# Designing a minibinder for Bridging integrator 3

The target is Bridging integrator 3 from Cynoglossus semilaevis, possibly a single domain of it.

Target sequence: KTVERDFEREYDKLQKLEDQTKKLHKDMKKSTEADLAMSKAAVKISADLLSNPLCEQDQAFLESMTALDTAMKRMDSFNQEKVILFSQSVLWITSGWLGV

The site spans two helical stretches. One mixes acidic residues with leucines and aromatics, while the other is largely hydrophobic and ends in a short tail. The binder has 83 residues in three helices.

Starting binder: MSDEEIEAFEEAVEEFEEEVEEMEESAPDSPFSKGILAKHKLVLNILKVQLRLLRIYKRGGKKGKRARKAVKKSRKRMKKILQ

A model of the two together, with the target as the first chain:
């Protein structure tokens, strides 16, 4: 029967995906706090380097430190924004049918 | 579950998929960023499976009630998994 076979296929996919998600989320839990703190620190480091008087004297140094600052800010923005947004988005999507 | 409720869920899944696509384009090249992206992709695929199960439910009538129950349980499990 088509409905029964379609159900079995999707149910198997569901179980596998949930197991994979559970493992990945668990494995990432310890690193998430550390990586968020690290990305904030990296932005502070690049900002300090841009304030160095050598940036006024050495164009190559300025260009390198500007590139570093841009990369660190991009990493920090992604980390802070997507960690927070992920939790809220998934909770919102799944809560509509559970009577929250 | 009404057709309107399923359509609203589909729209929410499409919006989440667009967010994941934007994230993939903008993600920095780091192991943490890749892990965050991978987790989003896994959740997106779970949501797509839930949507297909709801469509099986509407297509199958009484035979499809197993599909609706599976989605309800999956959503409860996702809340626990992602805490």
């Amino acid at each position: 029967k088509t409905v029964e076979r379609d159900f079995e296929r999707e149910y198997d996919k569901l179980q596998k995906l949930e197991d994979q998600t559970k493992k990945l989320h668990k494995d990432m839990k310890k690193s998430t706090e550390a990586d968020l703190a690290m990305s904030k620190a990296a932005v502070k480091i690049s900002a300090d380097l841009l304030s160095n008087p050598l940036c006024e004297q050495d164009q190559a140094f300025l260009e390198s430190m500007t590139a570093l600052d841009t990369a660190m800010k991009r990493m920090d923005s992604f980390n802070q924004e997507k960690v927070i947004l992920f939790s809220q988005s998934v909770l919102w999507i799944t809560s509509g049918w559970l009577g929250v | 579950m009404s057709d309107e409720e399923i359509e609203a869920f589909e729209e929410a899944v499409e919006e989440f998929e667009e967010e994941v696509e934007e994230m993939e384009e903008s993600a920095p090249d780091s192991p943490f960023s890749k892990g965050i992206l991978a987790k989003h992709k896994l959740v997106l695929n779970i949501l797509k499976v839930q949507l297909r199960l709801l469509r099986i439910y509407k297509r199958g009538g009484k035979k499809g009630k197993r599909a609706r129950k599976a989605v309800k349980k999956s959503r409860k499990r996702m809340k626990k998994i992602l805490q």

All structures and binding effects here come from computation, and none has been measured. Each variant is built on the parent, the best design so far, and its swaps carry forward only if it replaces that parent.

## The start of binder helix 2

What happens with F32N/H40Y/K79V?

Prediction: the swaps are neutral. In binder helix 2, F32 rests against target M28, T32, D35, N79 and V83, whereas N32 trades most of that packing for hydrogen bonds to target S31 and D35. Binder Y40 keeps the histidine's contact with target F86 and adds hydrogen bonds to the target backbone, while binder V79 meets target L91. Gains may offset losses, and the starting design remains the parent.

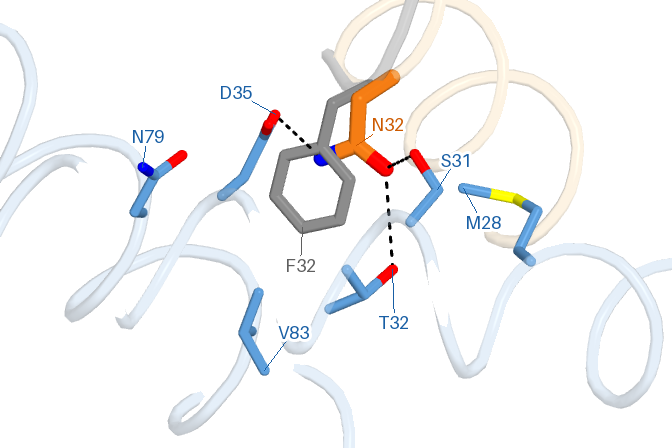
F32N near target M28, S31, T32 and D35, with the old side chain gray, the new one orange and target residues blue. Only one of the repeated predictions is pictured each time, with dashes for its possible hydrogen bonds; a bond that most other predictions lack is treated as absent in the text.

How does F16L/F32R/I36L compare?

Prediction: the modelled interaction is about unchanged. Binder R32 forms a salt bridge with target D35 and a hydrogen bond with target T32, so polar contacts again seem able to replace the ring in this pose. Binder L36 keeps target M28 but exchanges F78 for V83. In helix 1, binder L16 retains target I93.

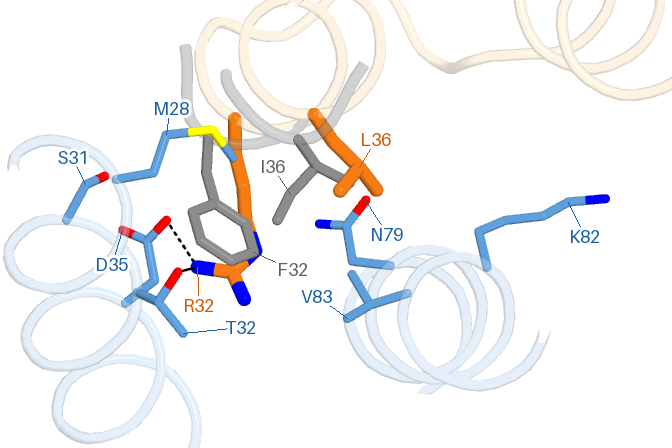
F32R/I36L beside target M28, T32, D35 and V83.

What should we expect from I36M/K73R/R75Q?

Prediction: this variant is expected to be a much stronger binder, and it becomes the parent. The pose shifts. Binder M36 keeps target M28 and reaches F86 and S89 in place of F78, while binder F16 and F9 move onto target W92 and W97, respectively. In helix 3, binder Q75 lies against target W97 and V100, where arginine met T94 and W97. Binder R73 only grazes target Y11. Better packing along the hydrophobic helix, or removal of a charge beside it, could explain the gain, but no swap can be credited alone.

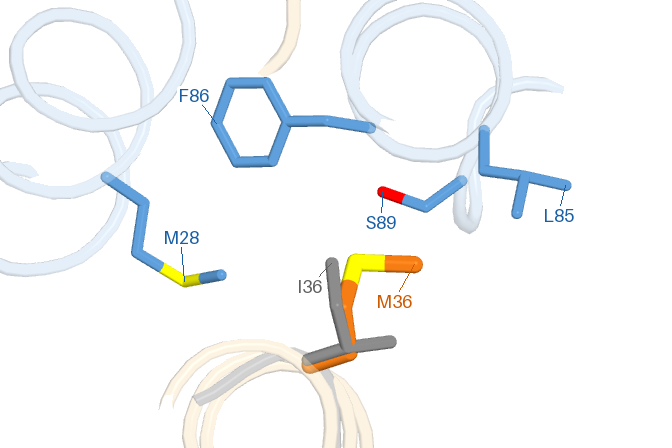
I36M among target M28, L85, F86 and S89, with the old binder laid onto the new pose.

## Along the face of binder helix 2

What does A38V/I46W/R52L do?

Prediction: the modelled interaction gets much weaker. Binder I46 sits against target L17 and E18, but W46 loses both and the pose shifts, suggesting that the ring is too bulky. Binder L52 still touches target E10 but cannot form arginine's salt bridge. New packing of binder V38 against target D27 and M28 apparently does not compensate.

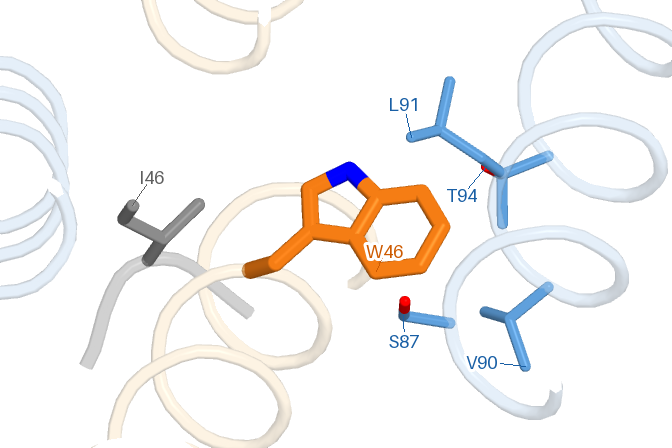
I46W with target S87, V90, L91 and T94, the old binder overlaid on the new pose.

Where does F32H/M36I/K39F lead?

Prediction: the combination is deleterious. Binder F32 now covers target M28, T32, K82 and F86, of which histidine keeps only K82. Binder I36 loses target S89. Binder F39 exchanges lysine's hydrogen bonds to target H25 and S89 for broad packing that includes target L24, F86 and I93. Lost hydrophobic cover at binder position 32 is one plausible cause.

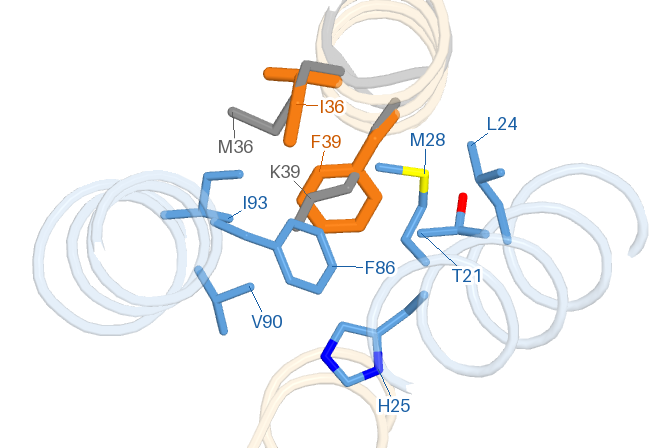
K39F/M36I near target L24, H25, M28, F86 and I93.

And N45G/L53I/R73G?

Prediction: the effect is neutral. Binder I53 contacts target F7 and E10 just as leucine does. Binder G45 largely lets go of target L17, and binder G73 loses only a glancing contact with target Y11, so the side chains removed probably contribute little in this parent.

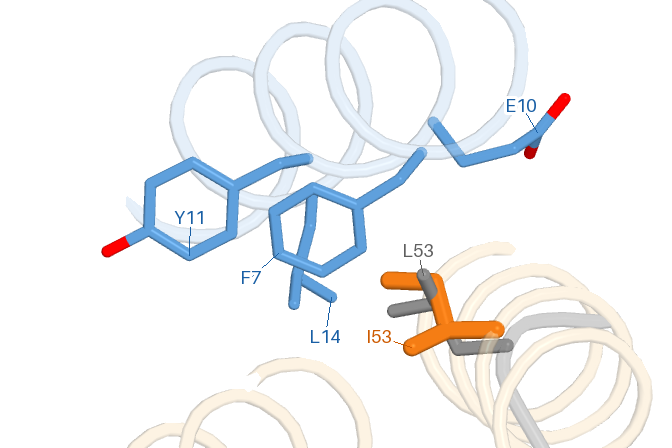
L53I beside target F7, E10, Y11 and L14.

How does A12V/F32M/L47Q fare?

Prediction: it is expected to be a weaker binder. Binder M32 keeps most of the ring's partners but loses target T32. Binder L47 touches target I93 and W97, while glutamine retains only W97, and its polar amide may suit this greasy surface poorly. Binder V12 gains target G96, apparently to little avail.

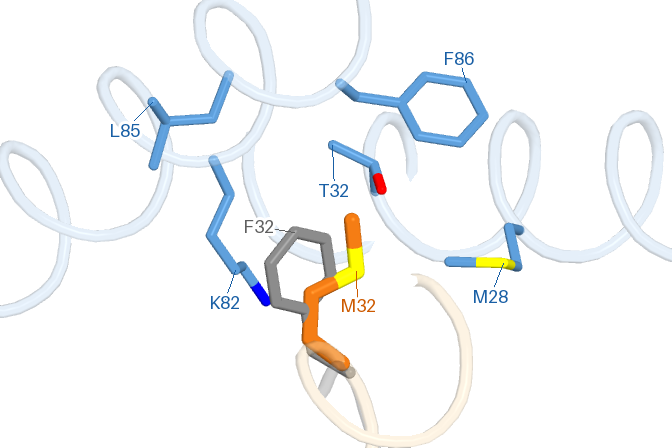
F32M among target M28, T32, K82 and F86.

## The flanking helices and their helix 2 neighbours

What follows from L42D/R73I/S74R?

Prediction: these swaps are strongly deleterious. Binder S74 fits against target L14 and hydrogen-bonds to target E18. Arginine keeps both partners and makes a salt bridge, which looks attractive. Binder position 42 moves from target Q20 to T21, and binder I73 has no lasting contact. These contacts do not readily explain so large a loss, though aspartate may be costly to bury and arginine hard to accommodate.

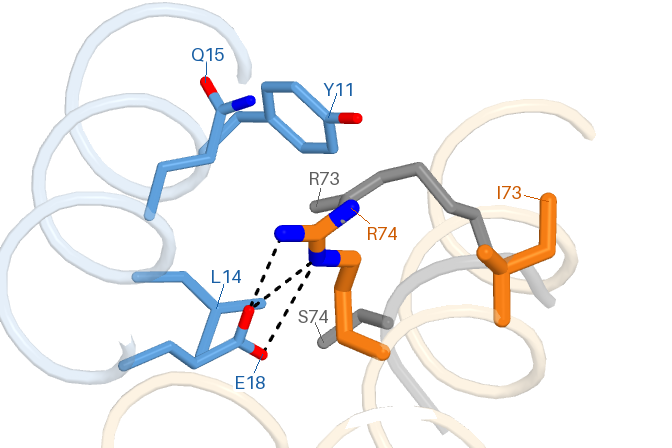
S74R/R73I near target Y11, L14, Q15 and E18.

What about F16L/V71F/K79S?

Prediction: the modelled interaction holds about level. Binder L16 leaves target V90 and W92 for I93, staying on a hydrophobic surface. Binder S79 picks up target L98, while binder F71 finds no steady partner. The added ring probably offers little because it does not engage the target.

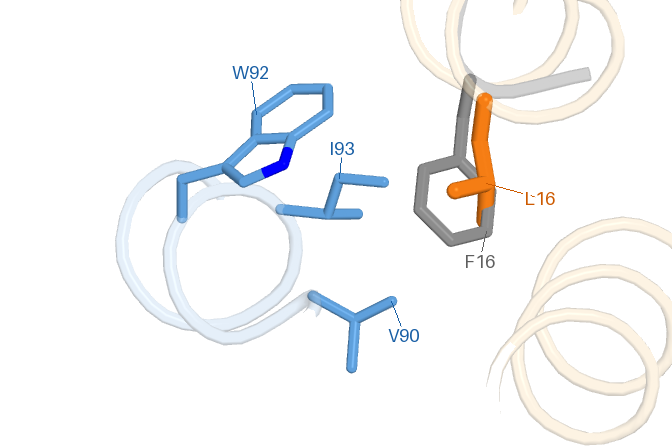
F16L beside target V90, W92 and I93.

How does the parent respond to M1F/F16L/L53P?

Prediction: the variant is expected to be a much weaker binder. Binder P53 still touches target F7 and E10, but the pose shifts, and binder F32 loses target M28, T32 and K82. Binder F1 gives up target V100, and binder L16 moves to target L85. Since F16L also occurs in a neutral variant, suspicion falls on proline, which lacks the backbone amide hydrogen needed within a helix.

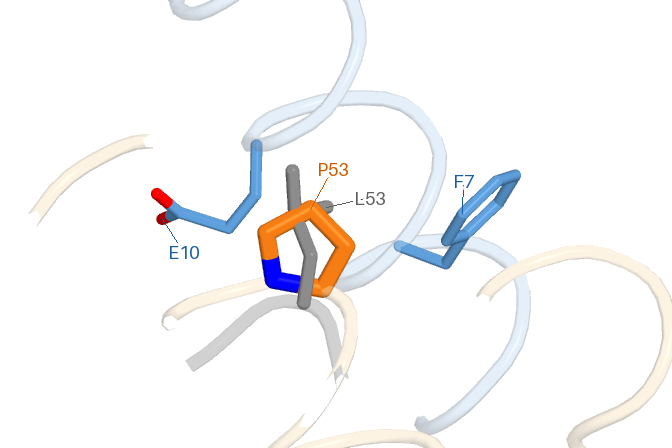
L53P with target F7 and E10, the old binder superimposed on the new pose.

What is the effect of M1W/I46R/Q75K?

Prediction: the modelled interaction gets weaker. Binder R46 lies against target L14 and L17, losing isoleucine's contact with target E18 and forming no salt bridge. A charge between leucines is plausibly unfavorable. Binder K75 only skims the tail that glutamine rests on, while binder W1 moves from target V100 to W97.

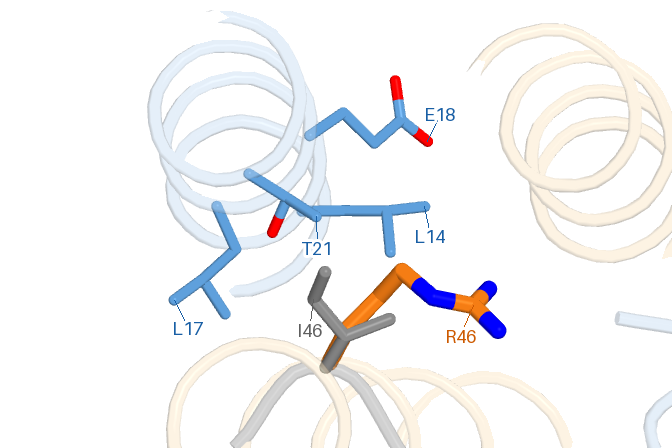
I46R among target L14, L17, E18 and T21.

## The target's aromatic patch and its tail

What comes of F9I/I56H/A70T?

Prediction: the set is deleterious. Binder A70 nestles against target F7 and Y11. Threonine keeps only Y11, and neighbouring binder A67 also loses target F7, as though the branched side chain pushes the helices apart. Binder H56 loses isoleucine's contact with target D6, which may also matter, while binder I9 preserves the contact with target W97.

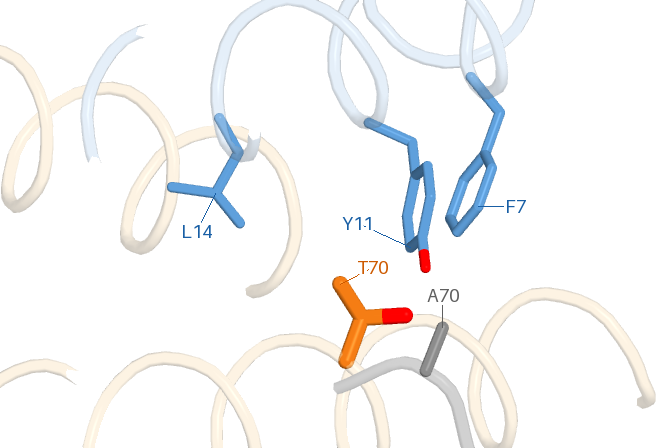
A70T beside target F7, Y11 and L14.

What would K39E/V71A/Q75E change?

Prediction: the variant is expected to bind about as well as the parent. Despite the charge reversal, binder E39 still hydrogen-bonds to target H25, whose ring can donate or accept. Binder E75 hydrogen-bonds to the backbone of target W97 and L98, perhaps replacing what glutamine's packing provides. Binder A71, like valine, stays at the margin.

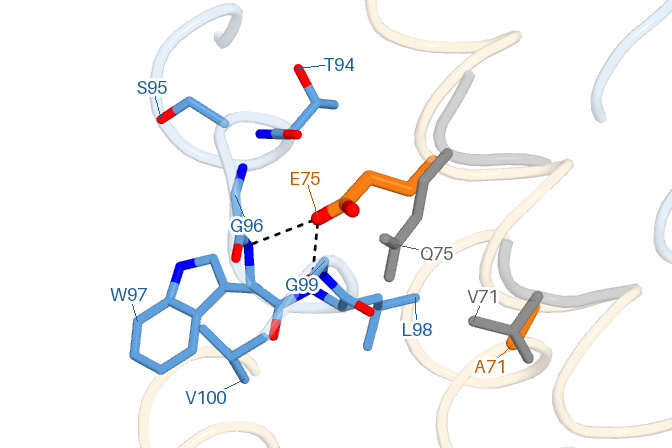
Q75E/V71A near target G96, W97, L98 and V100.

How about M1Q/M36S/Q75M?

Prediction: a weaker binder is expected. Binder M36 spans target M28, F86 and S89, whereas serine scarcely reaches M28 and probably leaves that hydrophobic patch underfilled. Binder Q1 loses target V100, and binder M75 lies on target W97 and L98. Serine is the likeliest cause, although it is not tested alone.

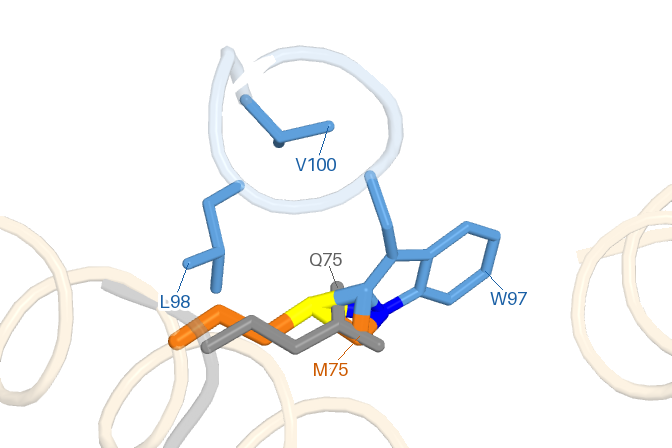
Q75M beside target W97, L98 and V100.

Where does A12V/V49A/L54F leave us?

Prediction: together these swaps are neutral. Binder A49 keeps target L14 while giving up E10 and K13. Binder F54 loses leucine's contact with target V100, and binder V12 gains target I93. Binder I46 and Q50 also close in on target L14, which may offset the smaller side chain nearby.

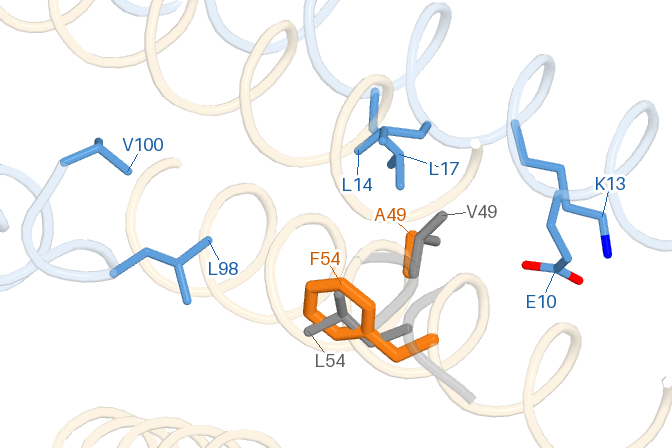
V49A/L54F with target E10, K13, L14, L98 and V100.

What results from R59K/A67N/A70G?

Prediction: the modelled interaction gets far weaker. Binder K59 keeps the positive charge but loses arginine's salt bridge to target D6. Binder G70 loses target F7 and Y11, and binder N67 puts a polar group against target F7. Lost pairing, lost packing and glycine's tendency to loosen a helix may all contribute.

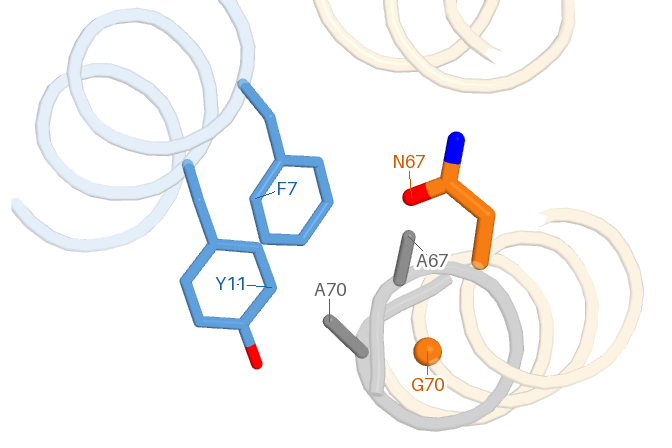
A70G/A67N next to target F7 and Y11.

## Between the target helices

What happens with E25A/M36I/K39L?

Prediction: the combination is beneficial, and this variant becomes the parent. Binder L39 trades lysine's hydrogen bonds to target H25 and S89 for packing against target L24 and I93, bridging the two helices. Binder I36 keeps methionine's partners, and binder position 25 has no steady contact before or after. In helix 1, binder E15 and F16 gain target W97.

Replacing a charge with a compact hydrophobe at binder position 39 plausibly helps, though that swap is not isolated. M36I also appears in the deleterious F32H/M36I/K39F, so the difference may lie in keeping binder F32, in leucine fitting better than phenylalanine, or in both.

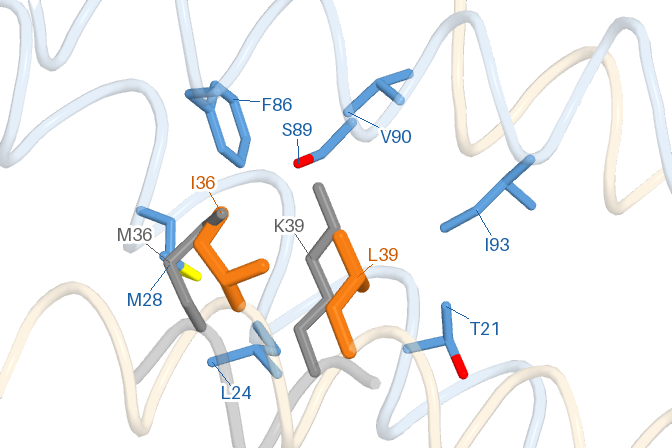
K39L/M36I among target L24, M28, F86, S89 and I93.

## What the target asks of a binder

The best design carries E25A/K39L/K73R/R75Q, with binder position 36 back at its original isoleucine. It is expected to be a much stronger binder than the starting design.

Final binder: MSDEEIEAFEEAVEEFEEEVEEMEASAPDSPFSKGILALHKLVLNILKVQLRLLRIYKRGGKKGKRARKAVKRSQKRMKKILQ

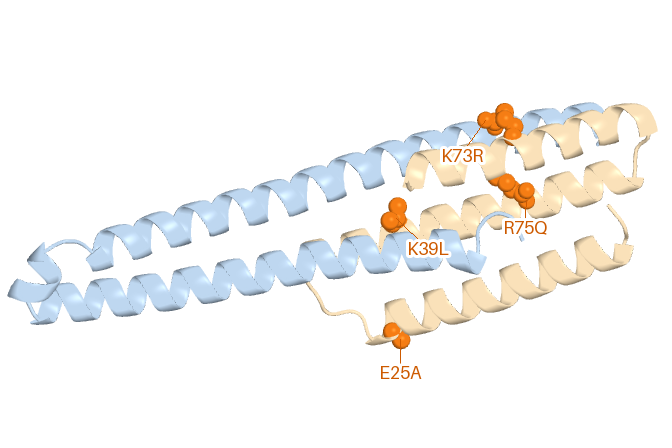
The whole final complex, with the target pale blue, the binder pale orange and side chains that differ from the start as orange spheres.

The predictions favor a hydrophobic face on binder helix 2: phenylalanine at 32 and isoleucine or methionine at 36 over target M28 and F86, leucine at 39 between target L24 and I93, isoleucine at 46 against target L17, and leucine or isoleucine at 53 against target F7.

On helix 3, they favor alanines at binder 67 and 70 against target F7 and Y11, and a small serine at binder 74. Near the target's tail, glutamine suits binder 75 and glutamate appears tolerated. Basic residues complement the acidic helix: in the final model, binder R52 pairs with target E10, binder R59 with target D6, and binder R73 and R77 with target E18.

Because the swaps come in groups, the cautions are inferences. The predictions argue against proline within binder helix 2, tryptophan or arginine at binder 46, serine at binder 36, polar replacements for binder L42 and L47, and either glycine or threonine at binder 70. They favor keeping that close hydrophobic fit intact, with charged partners arranged around it.